# Fitting a small binder to an arginine-lined helical surface

## The arginine-lined site

One arginine on a target helix is gripped from several sides at once. The starting binder brings it an acidic side chain, a backbone hydrogen bond and greasy side chains, all in one small area. The target is L-2-amino-thiazoline-4-carboxylic acid hydrolase from Actinomycetes, and the binder is a 65-residue miniprotein.

Target sequence: MPAPGHVPRRRWWRRALVSRYGARGRDLARAVDAEYSVLVAARPPWGEENRALRFHVRQAILPDLAAYRVLSREHGDAAVARAEVRDLMTAQLLPVLRVVGVLDRVGVPFARMRRLTRWLVPRAFPPAGFTIGWSQDDAHGLRFDVTTCFYLRVLRHYGAPELTGVFCYGDQVVYEQMPRSVRFSRSGTLATGAGRCDFLLQPTGPAGRETMTP

Starting binder sequence: MRIEDMTDEELLELLRRARRGPNMNGEEFAKYFGSDDDDEDDLEDAEYLVEVFEEAVDKLLKDVD

Backbone model:
């Protein structure tokens, strides 16, 4: 029989929470799994026919939202819980960070990271959930704006739009692992009330390596 | 062996294999990138990730030539 709607990476959640809370972490992990089951059963129908959006809901958004709700109750403080979920989400990124880090260390050039990003972004963040405008795609940079965001839409539906920034932080953590290939900047996000998420990727050119004389 | 425990050389070989050879199935992908496999409902999502991963690796490594 198929298992009930268990949180993905259930043993990882147990180990992570036991590491942080000792024996109480086992109870918290069971609570995260139970909360996930409730959240996934109540998920909105929009996005289920799209593999990327379904993945975002089931594998990224709802596990962290479940943890956020459980830890908010544990701490009695949503801001503390949000910071802890950010740390836990970052720990879950470790395999991605290892891959992009080794590619950066072996010298994958900006041109390839640019082409990958240009290909990956529409595939991982499809038009059914994200409105993306591309304003630059050349040797000097890749610029794009996100003006609607499926993460924010789903989290608003669950009454937790303040959690959206946790996922925005993930973008920064990933690009920071590639300091030889890419310089990443973003001045605002929809999560922080800006009208867009403004992404800019630039090469780390010779100017970035020049010694500055005082 | 998990990705976080690999040396850079082992990880590079995994990436080259993902480009050169037969595509990984979801169970193979989970051995390297997953935490547990006690949830049988993850196979469709694992296959999705394998498809994205292998295409991404091809795009990153193909430009050398």
């Amino acid at each position: 029989m198929p298992a009930p709607g268990h949180v993905p990476r259930r043993r990882w959640w147990r180990r992570a929470l036991v590491s942080r809370y000792g024996a109480r972490g086992r109870d918290l992990a069971r609570a995260v799994d139970a909360e996930y089951s409730v959240l996934v059963a109540a998920r909105p129908p929009w996005g289920e026919e799209n593999r990327a959006l379904r993945f975002h809901v089931r594998q990224a958004i709802l596990p962290d939202l479940a943890a956020y709700r459980v830890l908010s109750r544990e701490h009695g403080d949503a801001a503390v819980a949000r910071a802890e979920v950010r740390d836990l989400m970052t720990a879950q990124l470790l395999p991605v960070l290892r891959v992009v880090g080794v590619l950066d260390r072996v010298g994958v050039p900006f041109a390839r990271m640019r082409r990958l990003t240009r290909w990956l972004v529409p595939r991982a963040f499809p038009p059914a959930g994200f409105t993306i405008g591309w304003s630059q795609d050349d040797a000097h940079g890749l610029r794009f704006d996100v003006t609607t965001c499926f993460y924010l839409r789903v989290l608003r539906h669950y009454g937790a739009p303040e959690l959206t920034g946790v996922f925005c932080y993930g973008d920064q953590v990933v690009y920071e692992q590639m300091p030889r290939s890419v310089r990443f900047s973003r001045s605002g996000t929809l999560a922080t009330g800006a009208g867009r998420c403004d992404f800019l990727l630039q090469p780390t050119g010779p100017a970035g390596r020049e010694t500055m004389t005082p | 062996m998990r990705i976080e425990d690999m040396t850079d050389e082992e990880l590079l070989e995994l990436l080259r294999r993902a480009r050169r050879g037969p595509n990984m199935n979801g169970e193979e992908f989970a051995k390297y990138f997953g935490s547990d496999d006690d949830d049988e409902d993850d196979l469709e999502d694992a296959e999705y990730l394998v498809e994205v991963f292998e295409e991404a690796v091809d795009k990153l490594l193909k430009d050398v030539d």

That arginine is the target's R98. In the starting model, binder D8 forms a salt bridge with it, M6 offers a backbone hydrogen bond, and I3 and L11 pack against it. Around it lie more arginines and an apolar surface that includes the target's V99, V102, F55, L116 and W119. Binder helix 1 covers the valines, while helix 3 runs from F55 towards W119. Structures and rankings alike are computed from a model's view of the interface; no assay has measured them.

Each design below was compared with the baseline, meaning the best design so far.

## The 23 loop and the W119 end

The first mutation was N to G at position 23, in a binder loop. N23 had no steady contact with the target. The design ranked about level with the baseline, which stayed as it was. G23 made no steady contact either. Elsewhere, binder D63 gained a salt bridge with target R112, while I3 and L15 lost some packing. A position this far from the target probably has little direct say in binding.

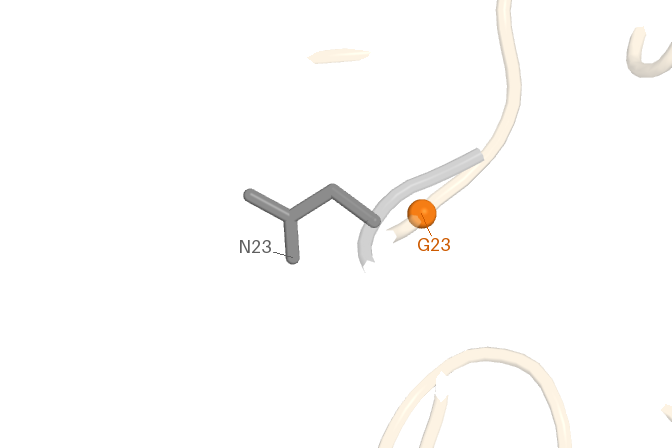
Close-up of N23G, with the old side chain in gray and the new one in orange; no target residue (blue) is close enough to be drawn. Throughout, dashed lines are the polar contacts of just the one model drawn; a bond that most other predictions lack is treated as absent in the text.

The next design combined three mutations: S to D at position 35, K to Y at position 59 and L to F at position 60. S35 had packed on target R9, K59 on W119, and L60 on M113 and L116, with a backbone hydrogen bond to R112. Together they left the ranking essentially unchanged, so none was kept. D35 now formed a salt bridge with R15 and reached the backbone of W12. Y59 spread over R115, L116 and W119, and F60 added L103 and V108 to its neighbors. The larger aromatic rings probably account for the wider packing, but the extra contacts brought no predicted gain.

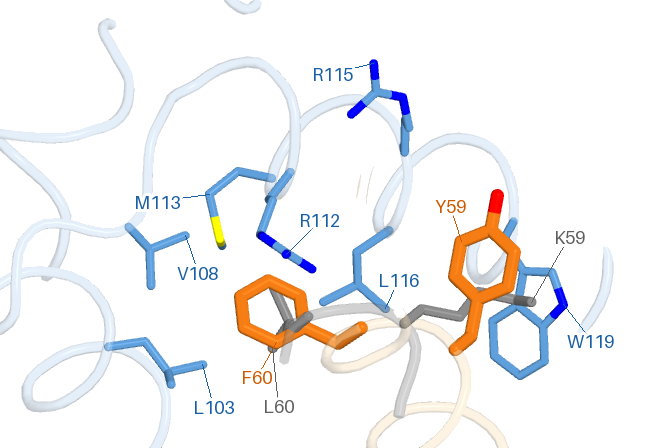
Close-up of K59Y and L60F near target residues L103, V108, R112, M113, R115, L116 and W119.

## Helix 1 against V102 and V106

L12 sits on binder helix 1 and had packed on target V102 and V106. The mutation was L to I at position 12. It made no real difference to the ranking, and L12 stayed in the baseline. I12 kept both valine contacts, as might be expected from a side chain of the same size and equally apolar.

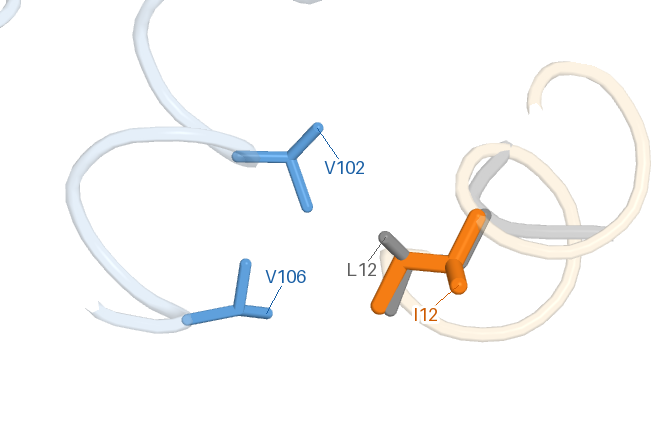
Close-up of L12I beside target residues V102 and V106.

## Helix 3 and the loop near R112

On helix 3, binder E55 had packed on target W119. Changing E to R at position 55 reversed its charge. The design held level with the baseline and was not carried forward. R55 still packed on W119, so the contact evidently did not depend on a negative charge. Near the other end of the interface, I3 lost its packing on R98, and R2 was no longer close to R15, a neighbor of like charge.

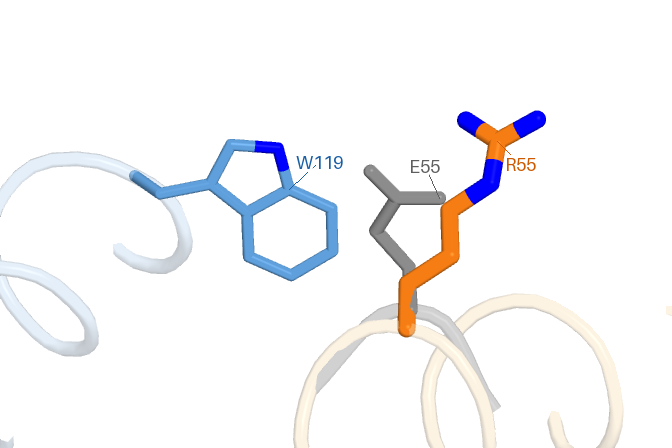
Close-up of E55R beside target residue W119.

Binder D63, in the loop after helix 3, made only slight contact with target R112. The mutation D to E at position 63 kept the negative charge and lengthened the side chain. Again the ranking hardly moved, and D63 remained. E63 touched R112 just as lightly, so the added length seems to have bought no firmer hold.

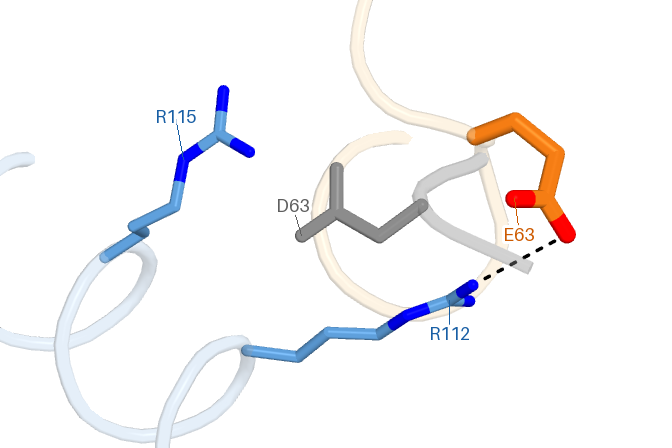
Close-up of D63E near target residues R112 and R115.

## The loop leading into helix 3

Position 35 came up again, this time alone: S to D, with S35 packing on target R9 as before. Neither higher nor lower in any meaningful way, the design left the baseline with S35. D35 formed a salt bridge with R15 and a hydrogen bond to the backbone of W12. Its negative charge suits an arginine, yet these polar contacts did not translate into a better predicted ranking.

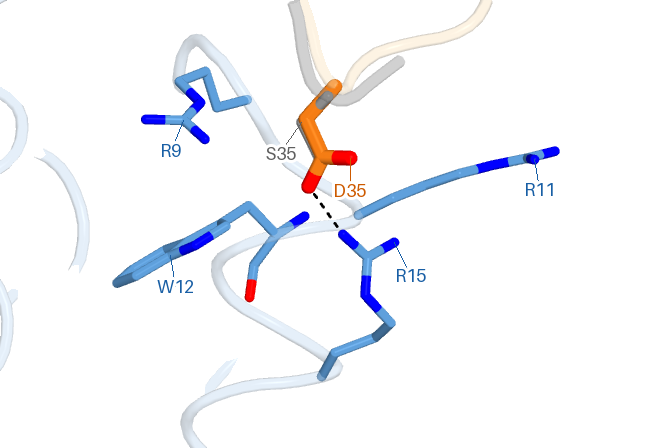
Close-up of S35D near target residues R9, R11, W12 and R15.

At the start of helix 3, binder E40 had no steady contact with the target. The mutation was E to P at position 40. This design ranked higher and became the new baseline, so P40 was carried forward. P40 did not touch the target either, and the contacts do not explain the gain. Proline restricts the backbone, so it may have steadied the start of the helix.

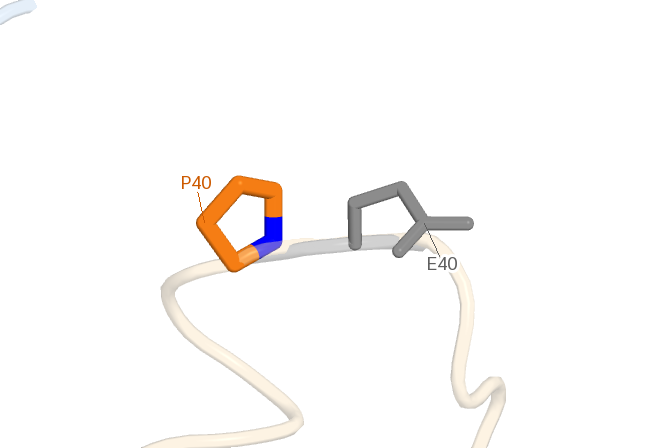
Close-up of E40P; no target residue is close enough to be drawn.

With P40 in place, position 35 changed from S to I. In this baseline S35 only grazed target R9. The design ranked far higher, and I35 joined P40 in the new baseline. Curiously, I35 itself also only grazed R9. Binder D36 now packed on R9, while E44 and D45 lost their salt bridges with R54. The contact changes do not account for so large a gain, though a bulkier apolar side chain may simply suit this spot better than a small polar one.

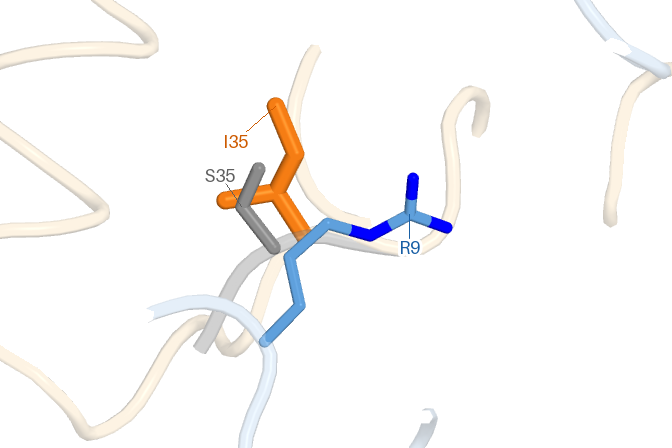
Close-up of S35I near target residue R9.

## The leucines of helices 3 and 1

L49, on helix 3, packed on target F55. The mutation L to A at position 49 cut the side chain back. The design ranked lower, and L49 stayed. A49 still met F55, but with less apolar surface to offer, which probably weakened the packing. Binder D42 also lost its hydrogen bond to the backbone of R9.

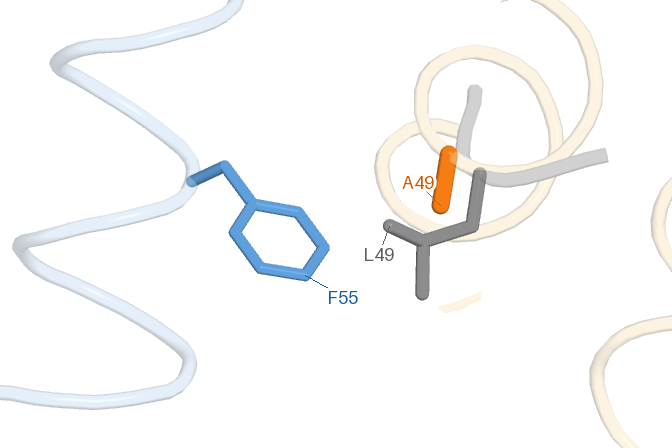
Close-up of L49A beside target residue F55.

L11, on helix 1, packed on target R98, V99 and V102. Here the mutation was L to M at position 11, one apolar side chain for another. It too ranked lower than the baseline, which kept L11. M11 touched the same three residues, so the local contacts do not explain the drop. Elsewhere, new salt bridges from E44 to R54 and from E55 to R123 came with the loss of D42's bond to R9.

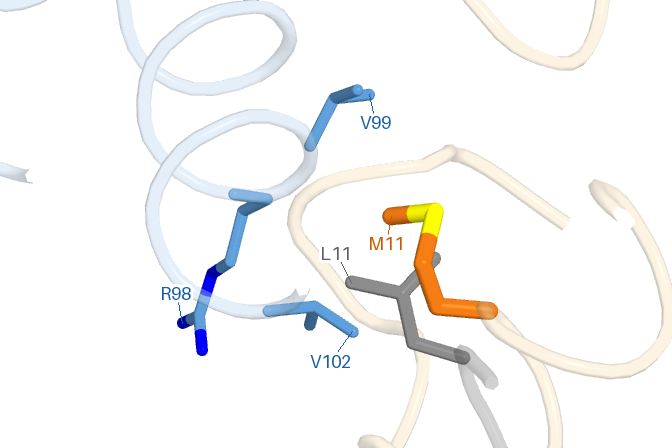
Close-up of L11M beside target residues R98, V99 and V102.

## Positions 35, 41 and 64

Three mutations came together next: I to W at position 35, D to E at position 41 and V to E at position 64. Before them, I35 grazed target R9, D41 packed on R58, and V64 lightly touched R112. The combined design ranked higher, and all three were carried forward. W35 packed on R9, F55 and Q59, E41 added a salt bridge to its packing on R58, and E64 had no steady contact. The broad aromatic ring of W35 plausibly helped by covering more of the target, but this design alone cannot divide the credit.

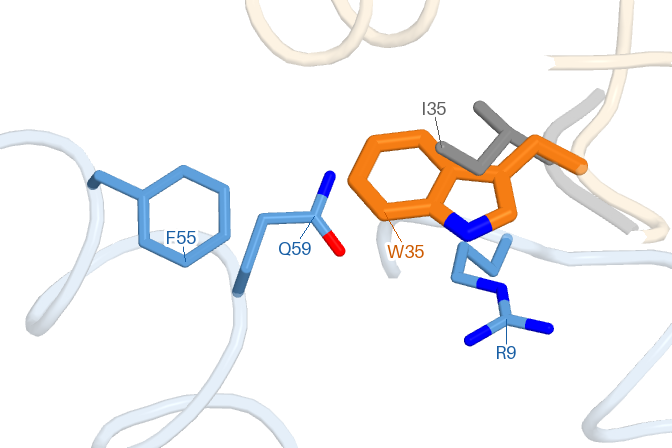
Close-up of I35W near target residues R9, F55 and Q59.

The following design tested one part of that set by returning position 35 from W to I, with E41 and E64 left in place. W35's contacts with R9, F55 and Q59 were at stake. The design ranked lower, so W35 stayed. I35 fell back to grazing R9, and binder D39 lost its hydrogen bond to H6. The smaller side chain presumably left F55 and Q59 less covered. This supports W35 as a contributor, while the shares of E41 and E64 remain unknown.

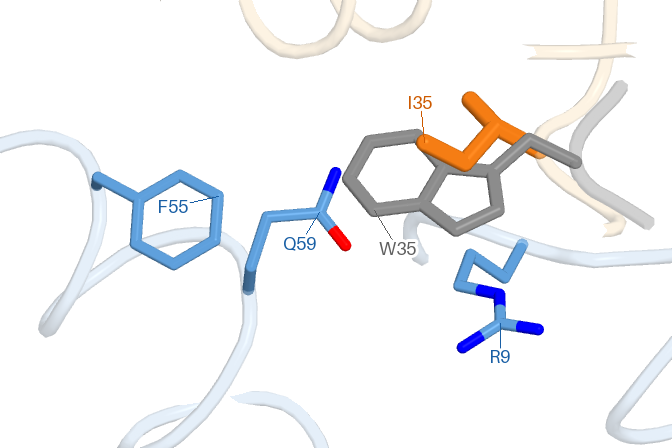
Close-up of W35I near target residues R9, F55 and Q59.

## Helix 3 over L116 and W119

K59 packed on target L116 and W119, and its backbone made a hydrogen bond to R112. The mutation K to A at position 59 removed most of the side chain. The design ranked lower than the baseline, and K59 was kept. A59 had no steady contact at all, and neighboring A56 lost its packing on L116. Alanine is probably too short to reach this surface.

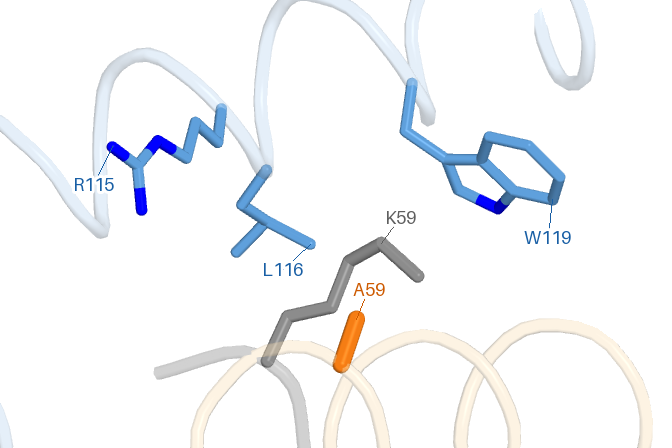
Close-up of K59A near target residues R115, L116 and W119.

One helix turn or so from that end, V52 only brushed target W119 and L120. Position 52 changed from V to L. The ranking came out about even, and V52 stayed. L52 packed on both residues, as its extra length would allow, but the fuller contact brought no predicted advantage.

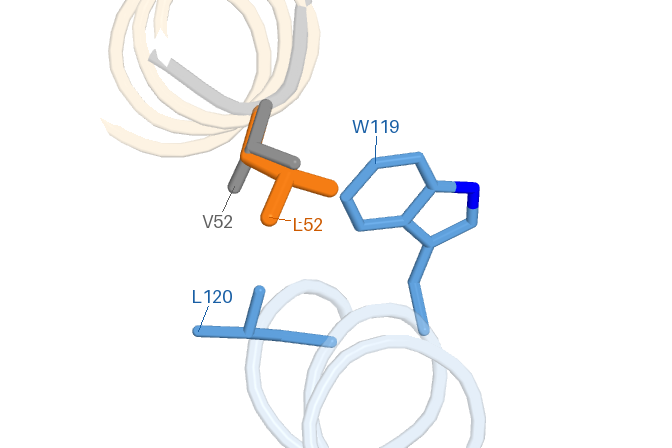
Close-up of V52L near target residues W119 and L120.

## Positions 31 and 58

K31, on short helix 2, had no steady target contact. The mutation K to E at position 31 reversed its charge. The design matched the baseline closely and was not adopted. E31 stayed clear of the target, although D37 and D39 gained salt bridges with R11 and R58. Those added charge pairs did not shift the ranking.

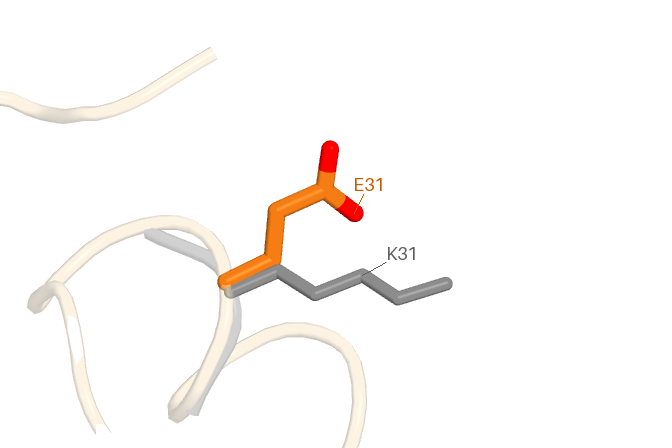
Close-up of K31E; no target residue is close enough to be drawn.

On helix 3, D58 lightly touched target R112. Changing D to N at position 58 removed its negative charge. There was no clear change in rank, and D58 stayed. N58 touched R112 just as lightly, which suggests that the charge mattered little here.

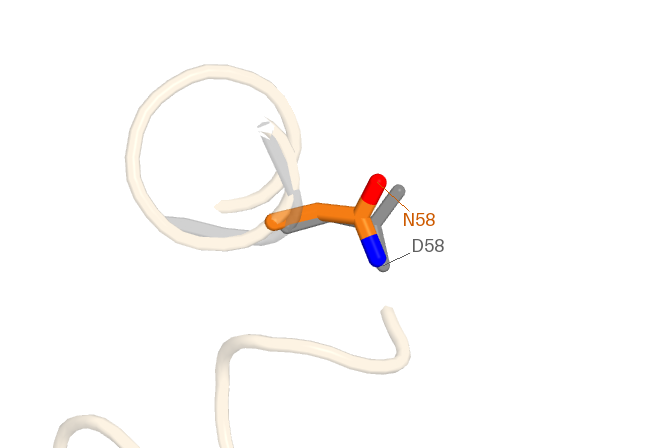
Close-up of D58N; no target residue is close enough to be drawn.

The overall best was therefore the baseline carrying W35, P40, E41 and E64. It ranked far higher than the starting design, by prediction.

Final binder sequence: MRIEDMTDEELLELLRRARRGPNMNGEEFAKYFGWDDDDPEDLEDAEYLVEVFEEAVDKLLKDED

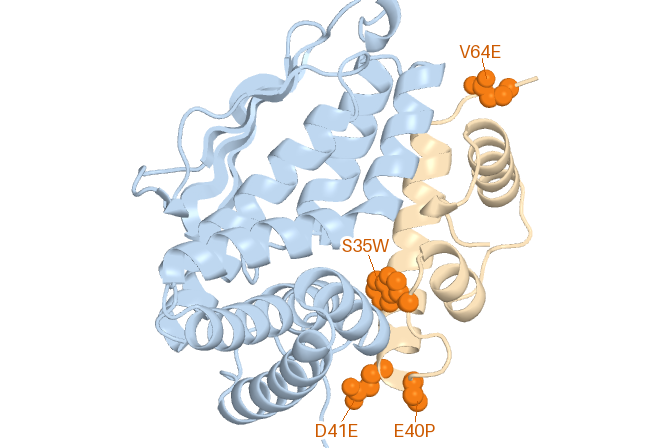
The whole final complex, with the target in pale blue, the binder in pale orange and the side chains that differ from the start shown as orange spheres.

## What this target wants from a binder

The predictions favor a large apolar side chain at binder position 35, near target R9, F55 and Q59. Isoleucine ranked far above serine, and tryptophan above isoleucine, while aspartate gained nothing over serine despite its salt bridge. They also favor leucine at positions 11 and 49, against the R98 to V102 stretch and F55. Position 12 needs an apolar side chain for its valines, but leucine and isoleucine served equally well. Position 59 needs enough length to reach L116 and W119: alanine ranked lower, while tyrosine held level alongside other mutations.

Proline at position 40 is favored without touching the target, a reminder that binder shape may count as well as contact. Acidic residues such as D8, D45 and E41 suit the arginines in principle, but D8 and D45 were never varied, and E41 was never tested alone.

What to avoid is trimming side chains that cover the apolar surface, as at positions 49 and 59, or assuming that every added contact helps. New salt bridges and wider packing often left the predicted ranking where it was.